The target is a ParB/Sulfiredoxin domain-containing protein from Fluviispira, possibly just one domain of it.

Target sequence: MNISLELIEIEEIIPHEDTDSLAIDILLSKIKSDGYWSNPIAIDKNTRIIMDGHHRVEVARKMGIRRIPCYLLSYEDNYISVVNWKTNDIFEVKKILETAITGNKLPVKTTRHIITIPLYYVKIDLNILSK

Starting binder: GKKKMSIEEYEDLVIYRYNKGDTIDKAIDVLAEKLGVDEETAKKIKKAVKRLIDEFIDDGDIDDIEEILRLIVRYIAKVEMSQ

A model of the two together, with the target as the first chain:
């Protein structure tokens, strides 16, 4: 199975969950010290909704990063499932899609996207991502 | 005068305790004691550490528990020493 890895303009990427500001600050310090981006985020190719990487996107915004390395996945694929973090009950993708329409983000750590295929790390200089 | 630990010394303390087999909670208890924070603040710190570890591991940006611990401890020490 070929998984598309692309640099996506940050303005196209749509969050569906709130983020932890403390986690953002610490992650920002780490990525800035690294000088490179190592962990691509996962987004739905049809909607650009974040599946994995909410904090990394907010760090990118704070750092002035213009494009983010993204694996383009699909909720229709059999290797994606979503559960509630606390209960492990199935989380309806319909509710995630509704947040994109309304803009009413879910609380931090509500959805857990289980991606059963391997997604690999990269090493992309932050200067390339900032244009 | 009493010598204050450096931020790096706080990091090393937590990593040392963790590597000797302490739970993260116990290692953070020792950190809180060395920082001189009260019990209420120590409980808040432990709760924040647990949340942050889960977040960094779940996001997959940092998969090395020792690196995670150093980053968290560095941040906590900076905050507490500046107050």
């Amino acid at each position: 199975m070929n998984i598309s890895l692309e640099l996506i303009e940050i303005e196209e990427i749509i969050p569906h969950e709130d983020t932890d500001s403390l986690a953002i600050d610490i992650l920002l310090s780490k990525i800035k010290s690294d000088g490179y981006w190592s962990n691509p985020i996962a987004i739905d190719k049809n909607t650009r909704i974040i599946m994995d990487g909410h904090h990394r996107v907010e760090v990118a915004r704070k750092m002035g990063i213009r494009r983010i390395p993204c694996y383009l996945l699909s909720y229709e694929d059999n290797y994606i499932s979503v559960v509630n973090w606390k209960t492990n009950d199935i989380f309806e993708v319909k509710k995630i899609l509704e947040t994109a329409i309304t803009g009413n983000k879910l609380p931090v750590k509500t959805t857990r996207h289980i991606i059963t295929i391997p997604l690999y790390y990269v090493k992309i200089d932050l200067n390339i991502l900032s244009k | 005068g009493k010598k204050k630990m450096s931020i790096e010394e706080y990091e090393d303390l937590v990593i040392y305790r963790y590597n000797k087999g302490d739970t993260i909670d116990k290692a953070i208890d020792v950190l809180a004691e060395k920082l001189g924070v009260d019990e209420e603040t120590a409980k808040k710190i432990k709760k924040a550490v647990k949340r942050l570890i889960d977040e960094f591991i779940d996001d997959g940006d940092i998969d090395d528990i020792e690196e995670i611990l150093r980053l968290i401890v560095r941040y906590i020490a900076k905050v507490e020493m500046s107050q």

All structures and binding outcomes here are computational predictions, and none comes from an assay.

## Variant 1: F56W

Problem: I need a binder at least as good as the template, the best design so far (initially the starting binder). Does F56W clear that bar?

Solution: No, it is predicted to fall short. F56, in the binder's third helix, rests against target A23, I26 and L27. With tryptophan, no reliable complex emerges, perhaps because the larger ring overfills this hydrophobic patch.

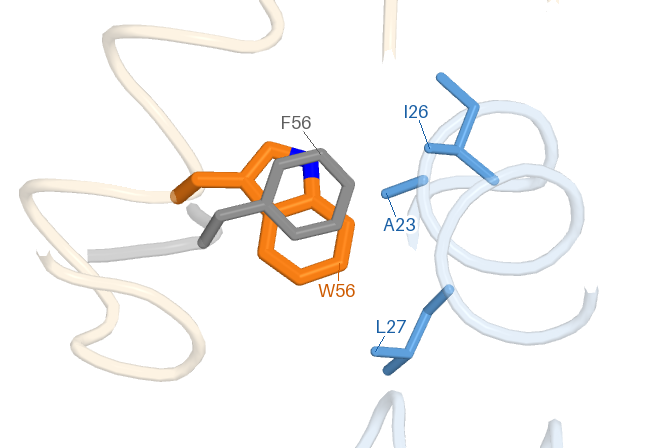
F56W beside target A23, I26 and L27, with the old side chain gray, the new one orange and target residues blue. In every panel, a dashed line is a polar contact in that particular model; the description keeps to bonds found in a majority of the models.

## Variant 2: Y75R

Problem: Is it true that Y75R would leave binding unaffected?

Solution: Yes, predicted binding is essentially unchanged. Y75, in the binder's fourth helix, lies against target L22 and I26. Arginine keeps that packing and adds a salt bridge to target D25, without evident benefit. The template keeps Y75.

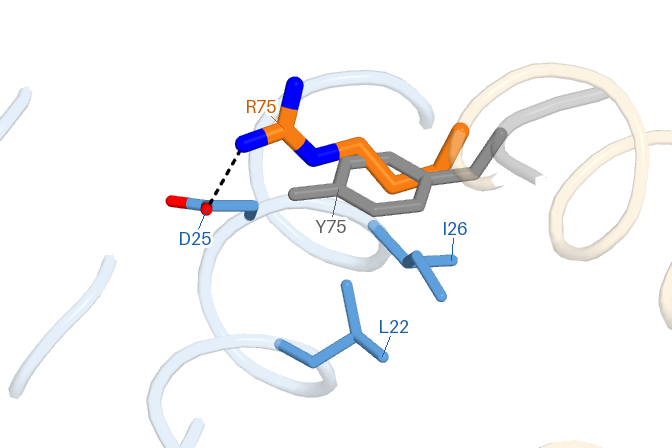
Y75R with target L22, D25 and I26.

## Variant 3: E67F

Problem: Does E67F help, hurt or make no difference?

Solution: It is predicted to hurt badly. E67, in the fourth helix, forms a salt bridge with target K30. Phenylalanine replaces that charge with a bulky ring, and the binder has no dependable placement.

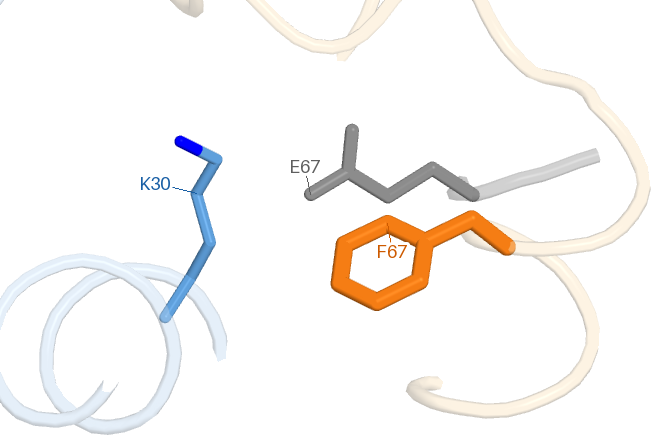
E67F with target K30.

## Variant 4: E67A

Problem: Does E67A at least match the template?

Solution: No, its predicted binding is weaker. Alanine gives up the salt bridge to target K30 and makes no lasting contact. Since a small side chain also loses ground, the charge pair itself probably matters.

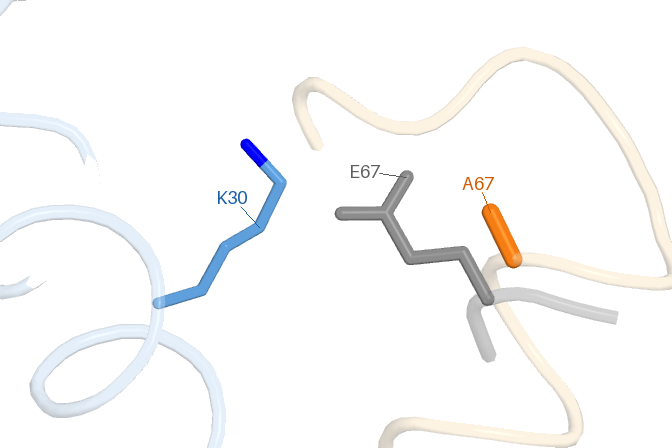
E67A with target K30.

## Variant 5: D59R

Problem: Would D59R leave binding unaffected?

Solution: No, predicted binding rises sharply. D59, ending the third helix, hydrogen-bonds to target H55 and, through backbone, to N39 and R56, but sits near the like-charged target D52. Arginine instead pairs with target E17 and leans on H55, while binder D63 gains a hydrogen bond to target Y121. Relief of the repulsion may contribute. This variant becomes the template.

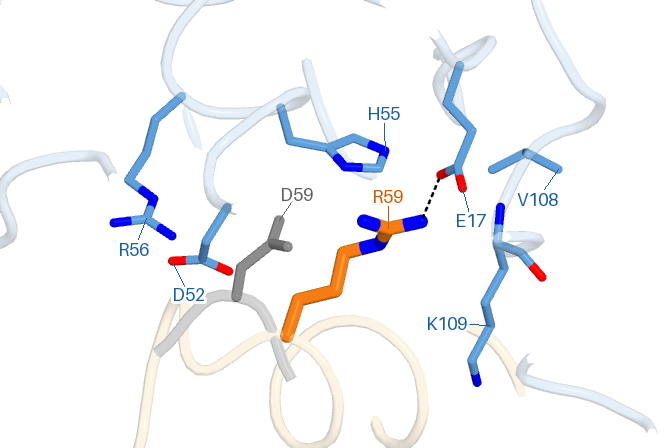
D59R among target E17, D52, H55 and R56.

## Variant 6: E67D

Problem: Is E67D helpful, harmful or neutral?

Solution: Very harmful, by prediction. E67 now both packs and pairs with target K30, despite the nearby negative charge of target D34. Aspartate keeps the charge but is one carbon shorter, and yields no trustworthy complex. Reach seems to matter as well as charge.

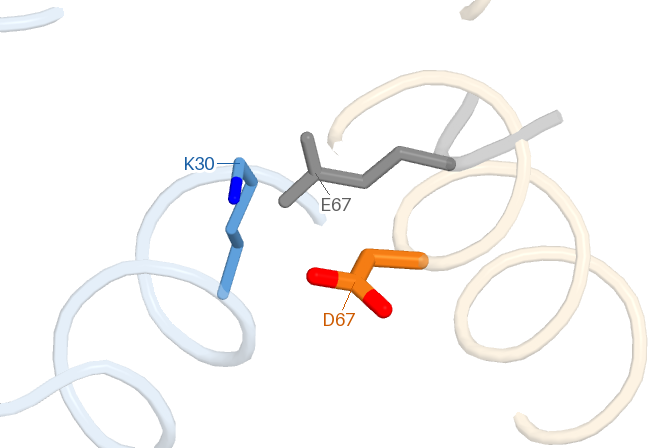
E67D with target K30.

## Variant 7: R59K

Problem: Does R59K hold up against the template?

Solution: No, it is predicted to fall far short. Lysine retains the salt bridge to target E17 and gains a backbone hydrogen bond to R56, but loses arginine's packing against H55. Positive charge alone appears insufficient, though the contacts do not explain so large a drop.

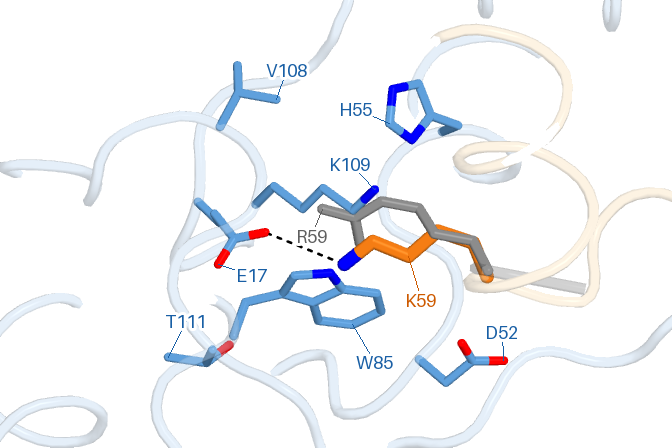
R59K among target E17, D52, H55 and W85.

## Variant 8: E55L

Problem: Is it true that E55L would leave binding unchanged?

Solution: No, predicted binding rises. E55, in the third helix, hydrogen-bonds to target H55. Leucine instead nestles against target D20, H55, V108 and K109, and binder R59 trades H55 for target W85 and the T111 backbone. A compact, uncharged side chain may suit this spot beside the acidic D20. E55L joins the template.

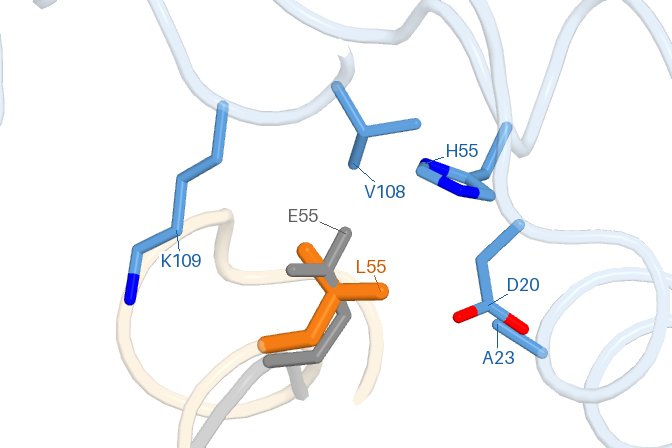
E55L among target D20, H55, V108 and K109.

## Variant 9: R59G

Problem: How would you rate R59G: helps, hurts or neutral?

Solution: It is predicted to help. Glycine surrenders arginine's contacts with target E17, W85, K109 and T111, keeping only the backbone hydrogen bond to R56. Lost contacts cannot explain a gain, but glycine's flexibility may ease the turn from helix into loop. The template now carries L55 and G59.

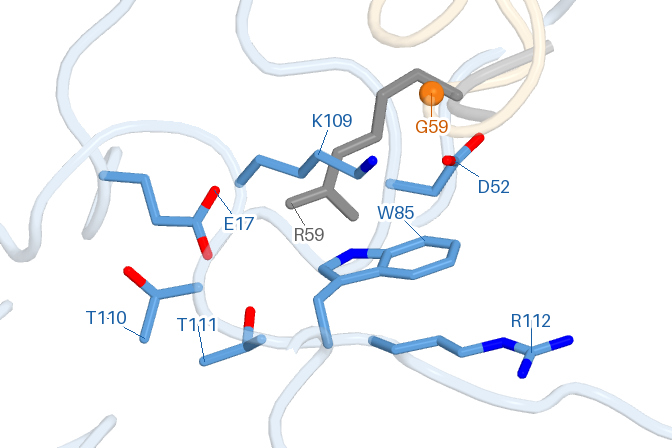
R59G among target E17, W85, K109 and T111.

## Variant 10: E40R

Problem: Is E40R at least as good as the template?

Solution: No, it falls short in the prediction. Neither glutamate nor arginine at this third-helix position steadily touches the target, so contacts offer no explanation. The charge reversal might disturb the binder itself.

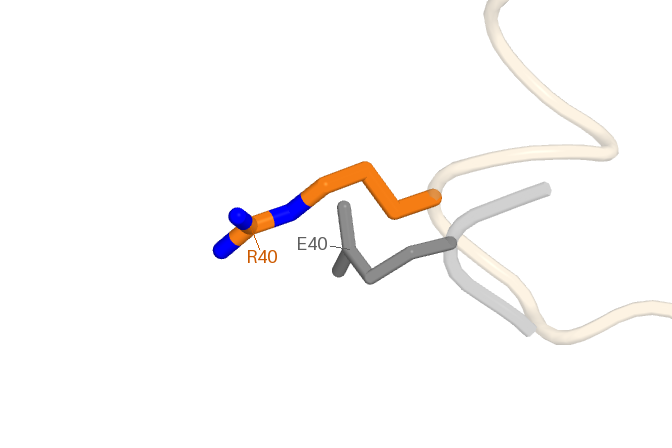
E40R, with no target residue close enough to draw.

## Variant 11: Y75H

Problem: Would binding stay the same with Y75H?

Solution: Yes, predicted binding is about the same. Histidine covers target L22 and I26, as tyrosine and arginine do, suggesting a tolerant position. Y75 stays.

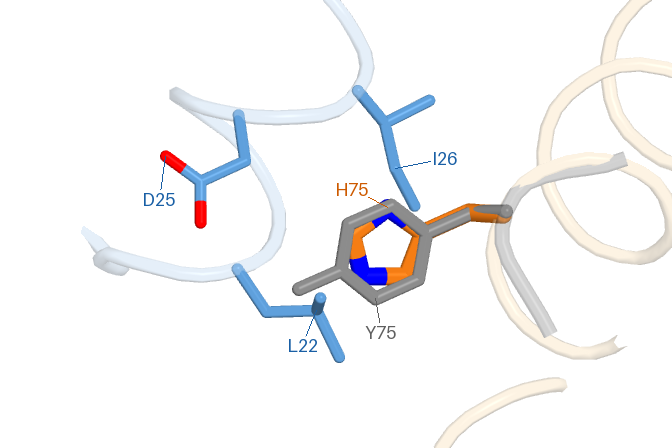
Y75H with target L22, D25 and I26.

## Variant 12: I15G

Problem: Does I15G help, hurt or do neither?

Solution: It hurts predicted binding severely. I15, in the first helix, has no lasting target contact, yet the variant finds no reliable binding position. Mid-helix glycine is generally destabilizing, and removing isoleucine may also weaken the binder's internal packing.

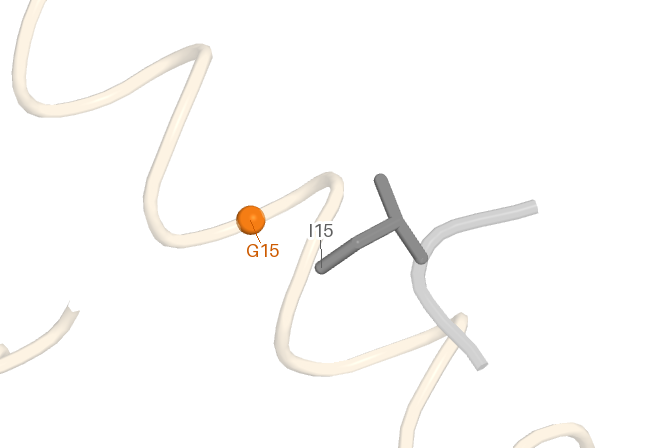
I15G, with the variant laid onto the template's pose and no target residue close enough to draw.

## Variant 13: K26E

Problem: Does the binder substitution K26E meet the template's standard?

Solution: No, it is expected to bind less well. This second-helix position makes no steady target contact with either side chain. The cause is unclear, though the binder's charge balance may be involved.

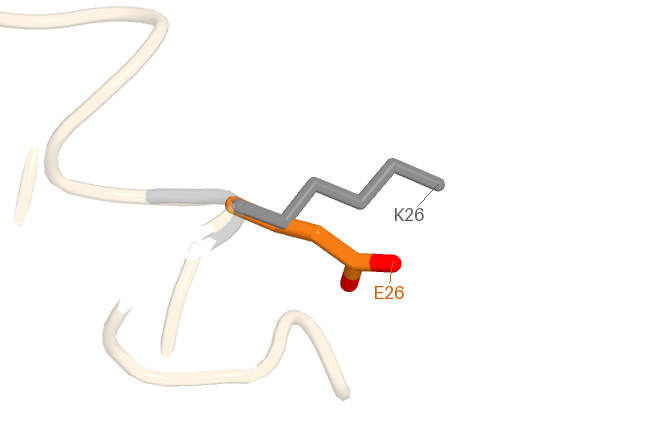
K26E, with no target residue near enough to show.

## Variant 14: L52V

Problem: Is it true that L52V would have no effect on binding?

Solution: Yes, essentially none is predicted. L52, in the third helix, touches target L22 and A23, whereas valine touches L22 and I26. One hydrophobic contact apparently stands in for another. The template retains L52.

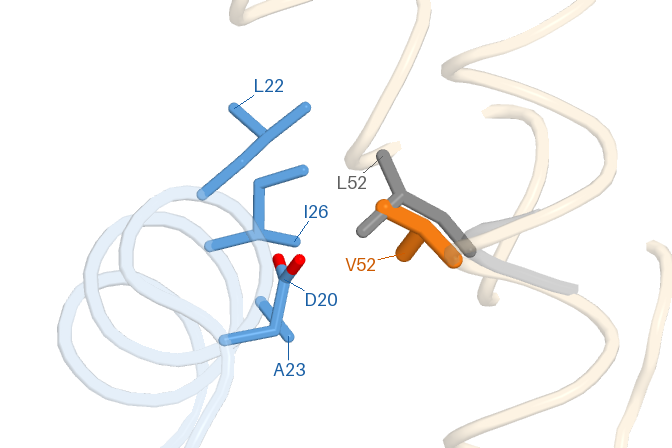
L52V with target L22, A23 and I26.

## Variant 15: L55R

Problem: Is L55R a help, a hindrance or neutral?

Solution: A large hindrance, by prediction. In the current template, L55 sits against target D20 and K109. Arginine touches only target H55, and binder D58 stops packing against K109. The long, charged side chain probably fits poorly here.

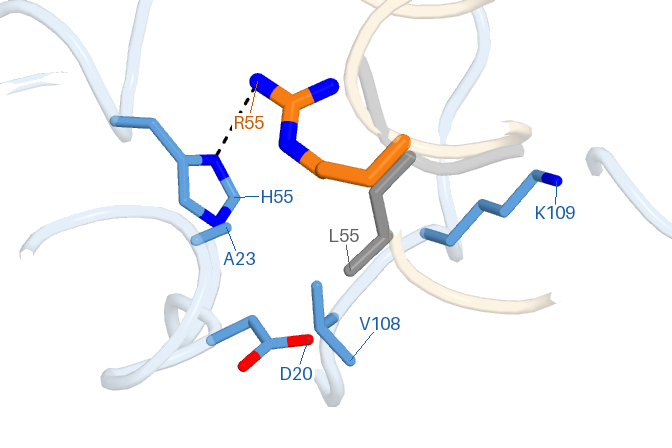
L55R among target D20, H55 and K109.

## Variant 16: K2V

Problem: Does K2V clear the bar set by the template?

Solution: Yes, it is predicted to roughly match it. Neither side chain engages the target from this loop at the binder's N-terminus. With nothing gained, K2 stays.

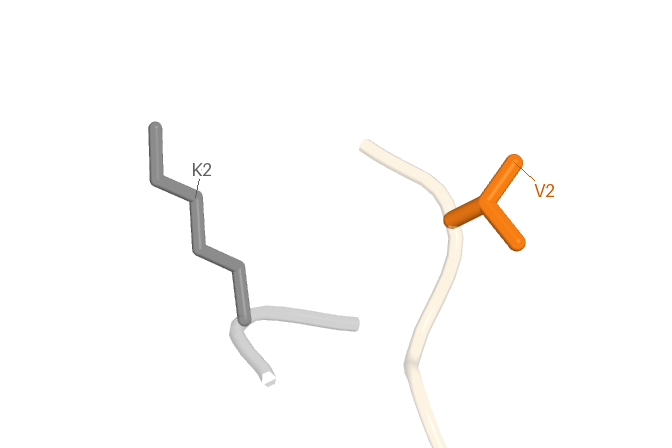
K2V, with the old binder laid onto the new pose and no target residue close enough to draw.

## Variant 17: L55Y

Problem: Would L55Y leave binding as it is?

Solution: No, predicted binding drops steeply. Tyrosine keeps target D20 and K109 and adds V108, but its neighbors suffer. Binder D58 loses its packing on target K109, G59 its hydrogen bond to R56, and I62 its contact with L27. The ring may push this stretch out of place.

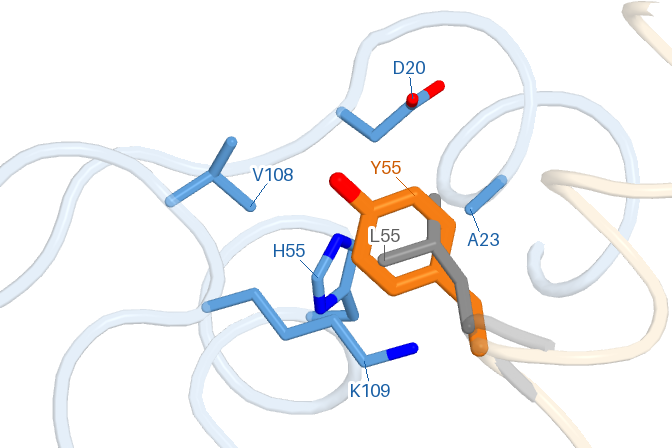
L55Y among target D20, V108 and K109.

## Variant 18: L71V

Problem: Does L71V help, hurt or change nothing?

Solution: It is predicted to hurt greatly. L71, in the fourth helix, lies along target K30. Valine keeps that contact and adds I26, so the contacts do not account for the loss. Its shorter, beta-branched side chain may suit the helix less well.

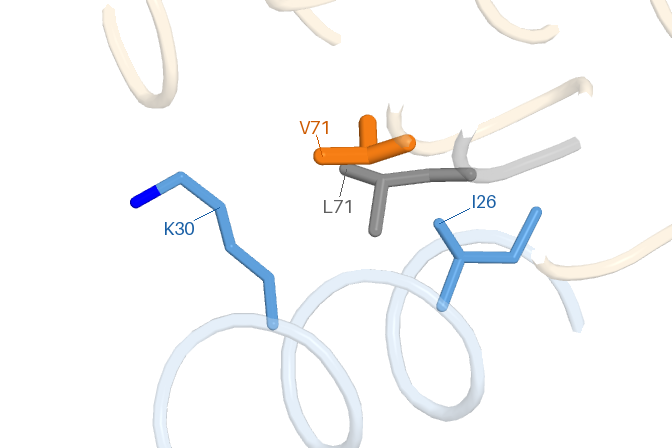
L71V with target I26 and K30.

## Variant 19: L55M

Problem: Is L55M as good as the template or better?

Solution: No, its predicted binding is far weaker. Methionine keeps target D20 but loses K109, and binder D58 again loses its packing there, as with arginine and tyrosine. Leucine's shape, beyond its hydrophobicity, seems to count.

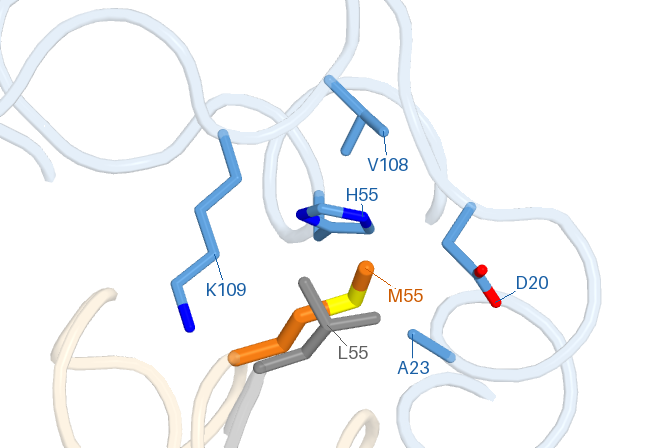
L55M among target D20, V108 and K109.

## The resulting design

The best design is variant 9, carrying E55L and D59G relative to the start. It is predicted to bind far better than the starting binder, with a confidently modelled interface.

Final binder: GKKKMSIEEYEDLVIYRYNKGDTIDKAIDVLAEKLGVDEETAKKIKKAVKRLIDLFIDGGDIDDIEEILRLIVRYIAKVEMSQ

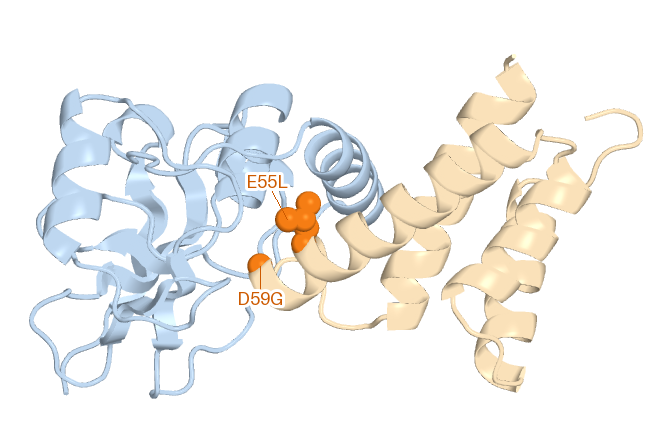
The final complex, with the target pale blue, the binder pale orange and side chains that differ from the start as orange spheres.

## What this target wants

The predictions favor hydrophobic cover over target L22, A23, I26 and L27, supplied by binder L52, F56, I62 and Y75. Position 56 prefers phenylalanine to tryptophan, while 52 accepts valine and 75 accepts arginine or histidine. At target K30, they favor the long, acidic E67 alongside L71.

Beside target D20 and K109, leucine is the best residue tried at binder position 55, and glycine fares best at 59. Around them, binder R51 pairs with target D20, D54 and D58 with K109, and D61 with R56. Hydrogen bonds link binder G59, G60 and D63 to target R56, N39 and Y121, respectively. Of these polar contacts, only position 59 is probed by substitution.

The predictions disfavor aspartate or lysine at binder position 59; arginine, tyrosine or methionine at 55; phenylalanine, alanine or aspartate at 67; and valine at 71. Away from the interface, they favor keeping I15, K26 and E40.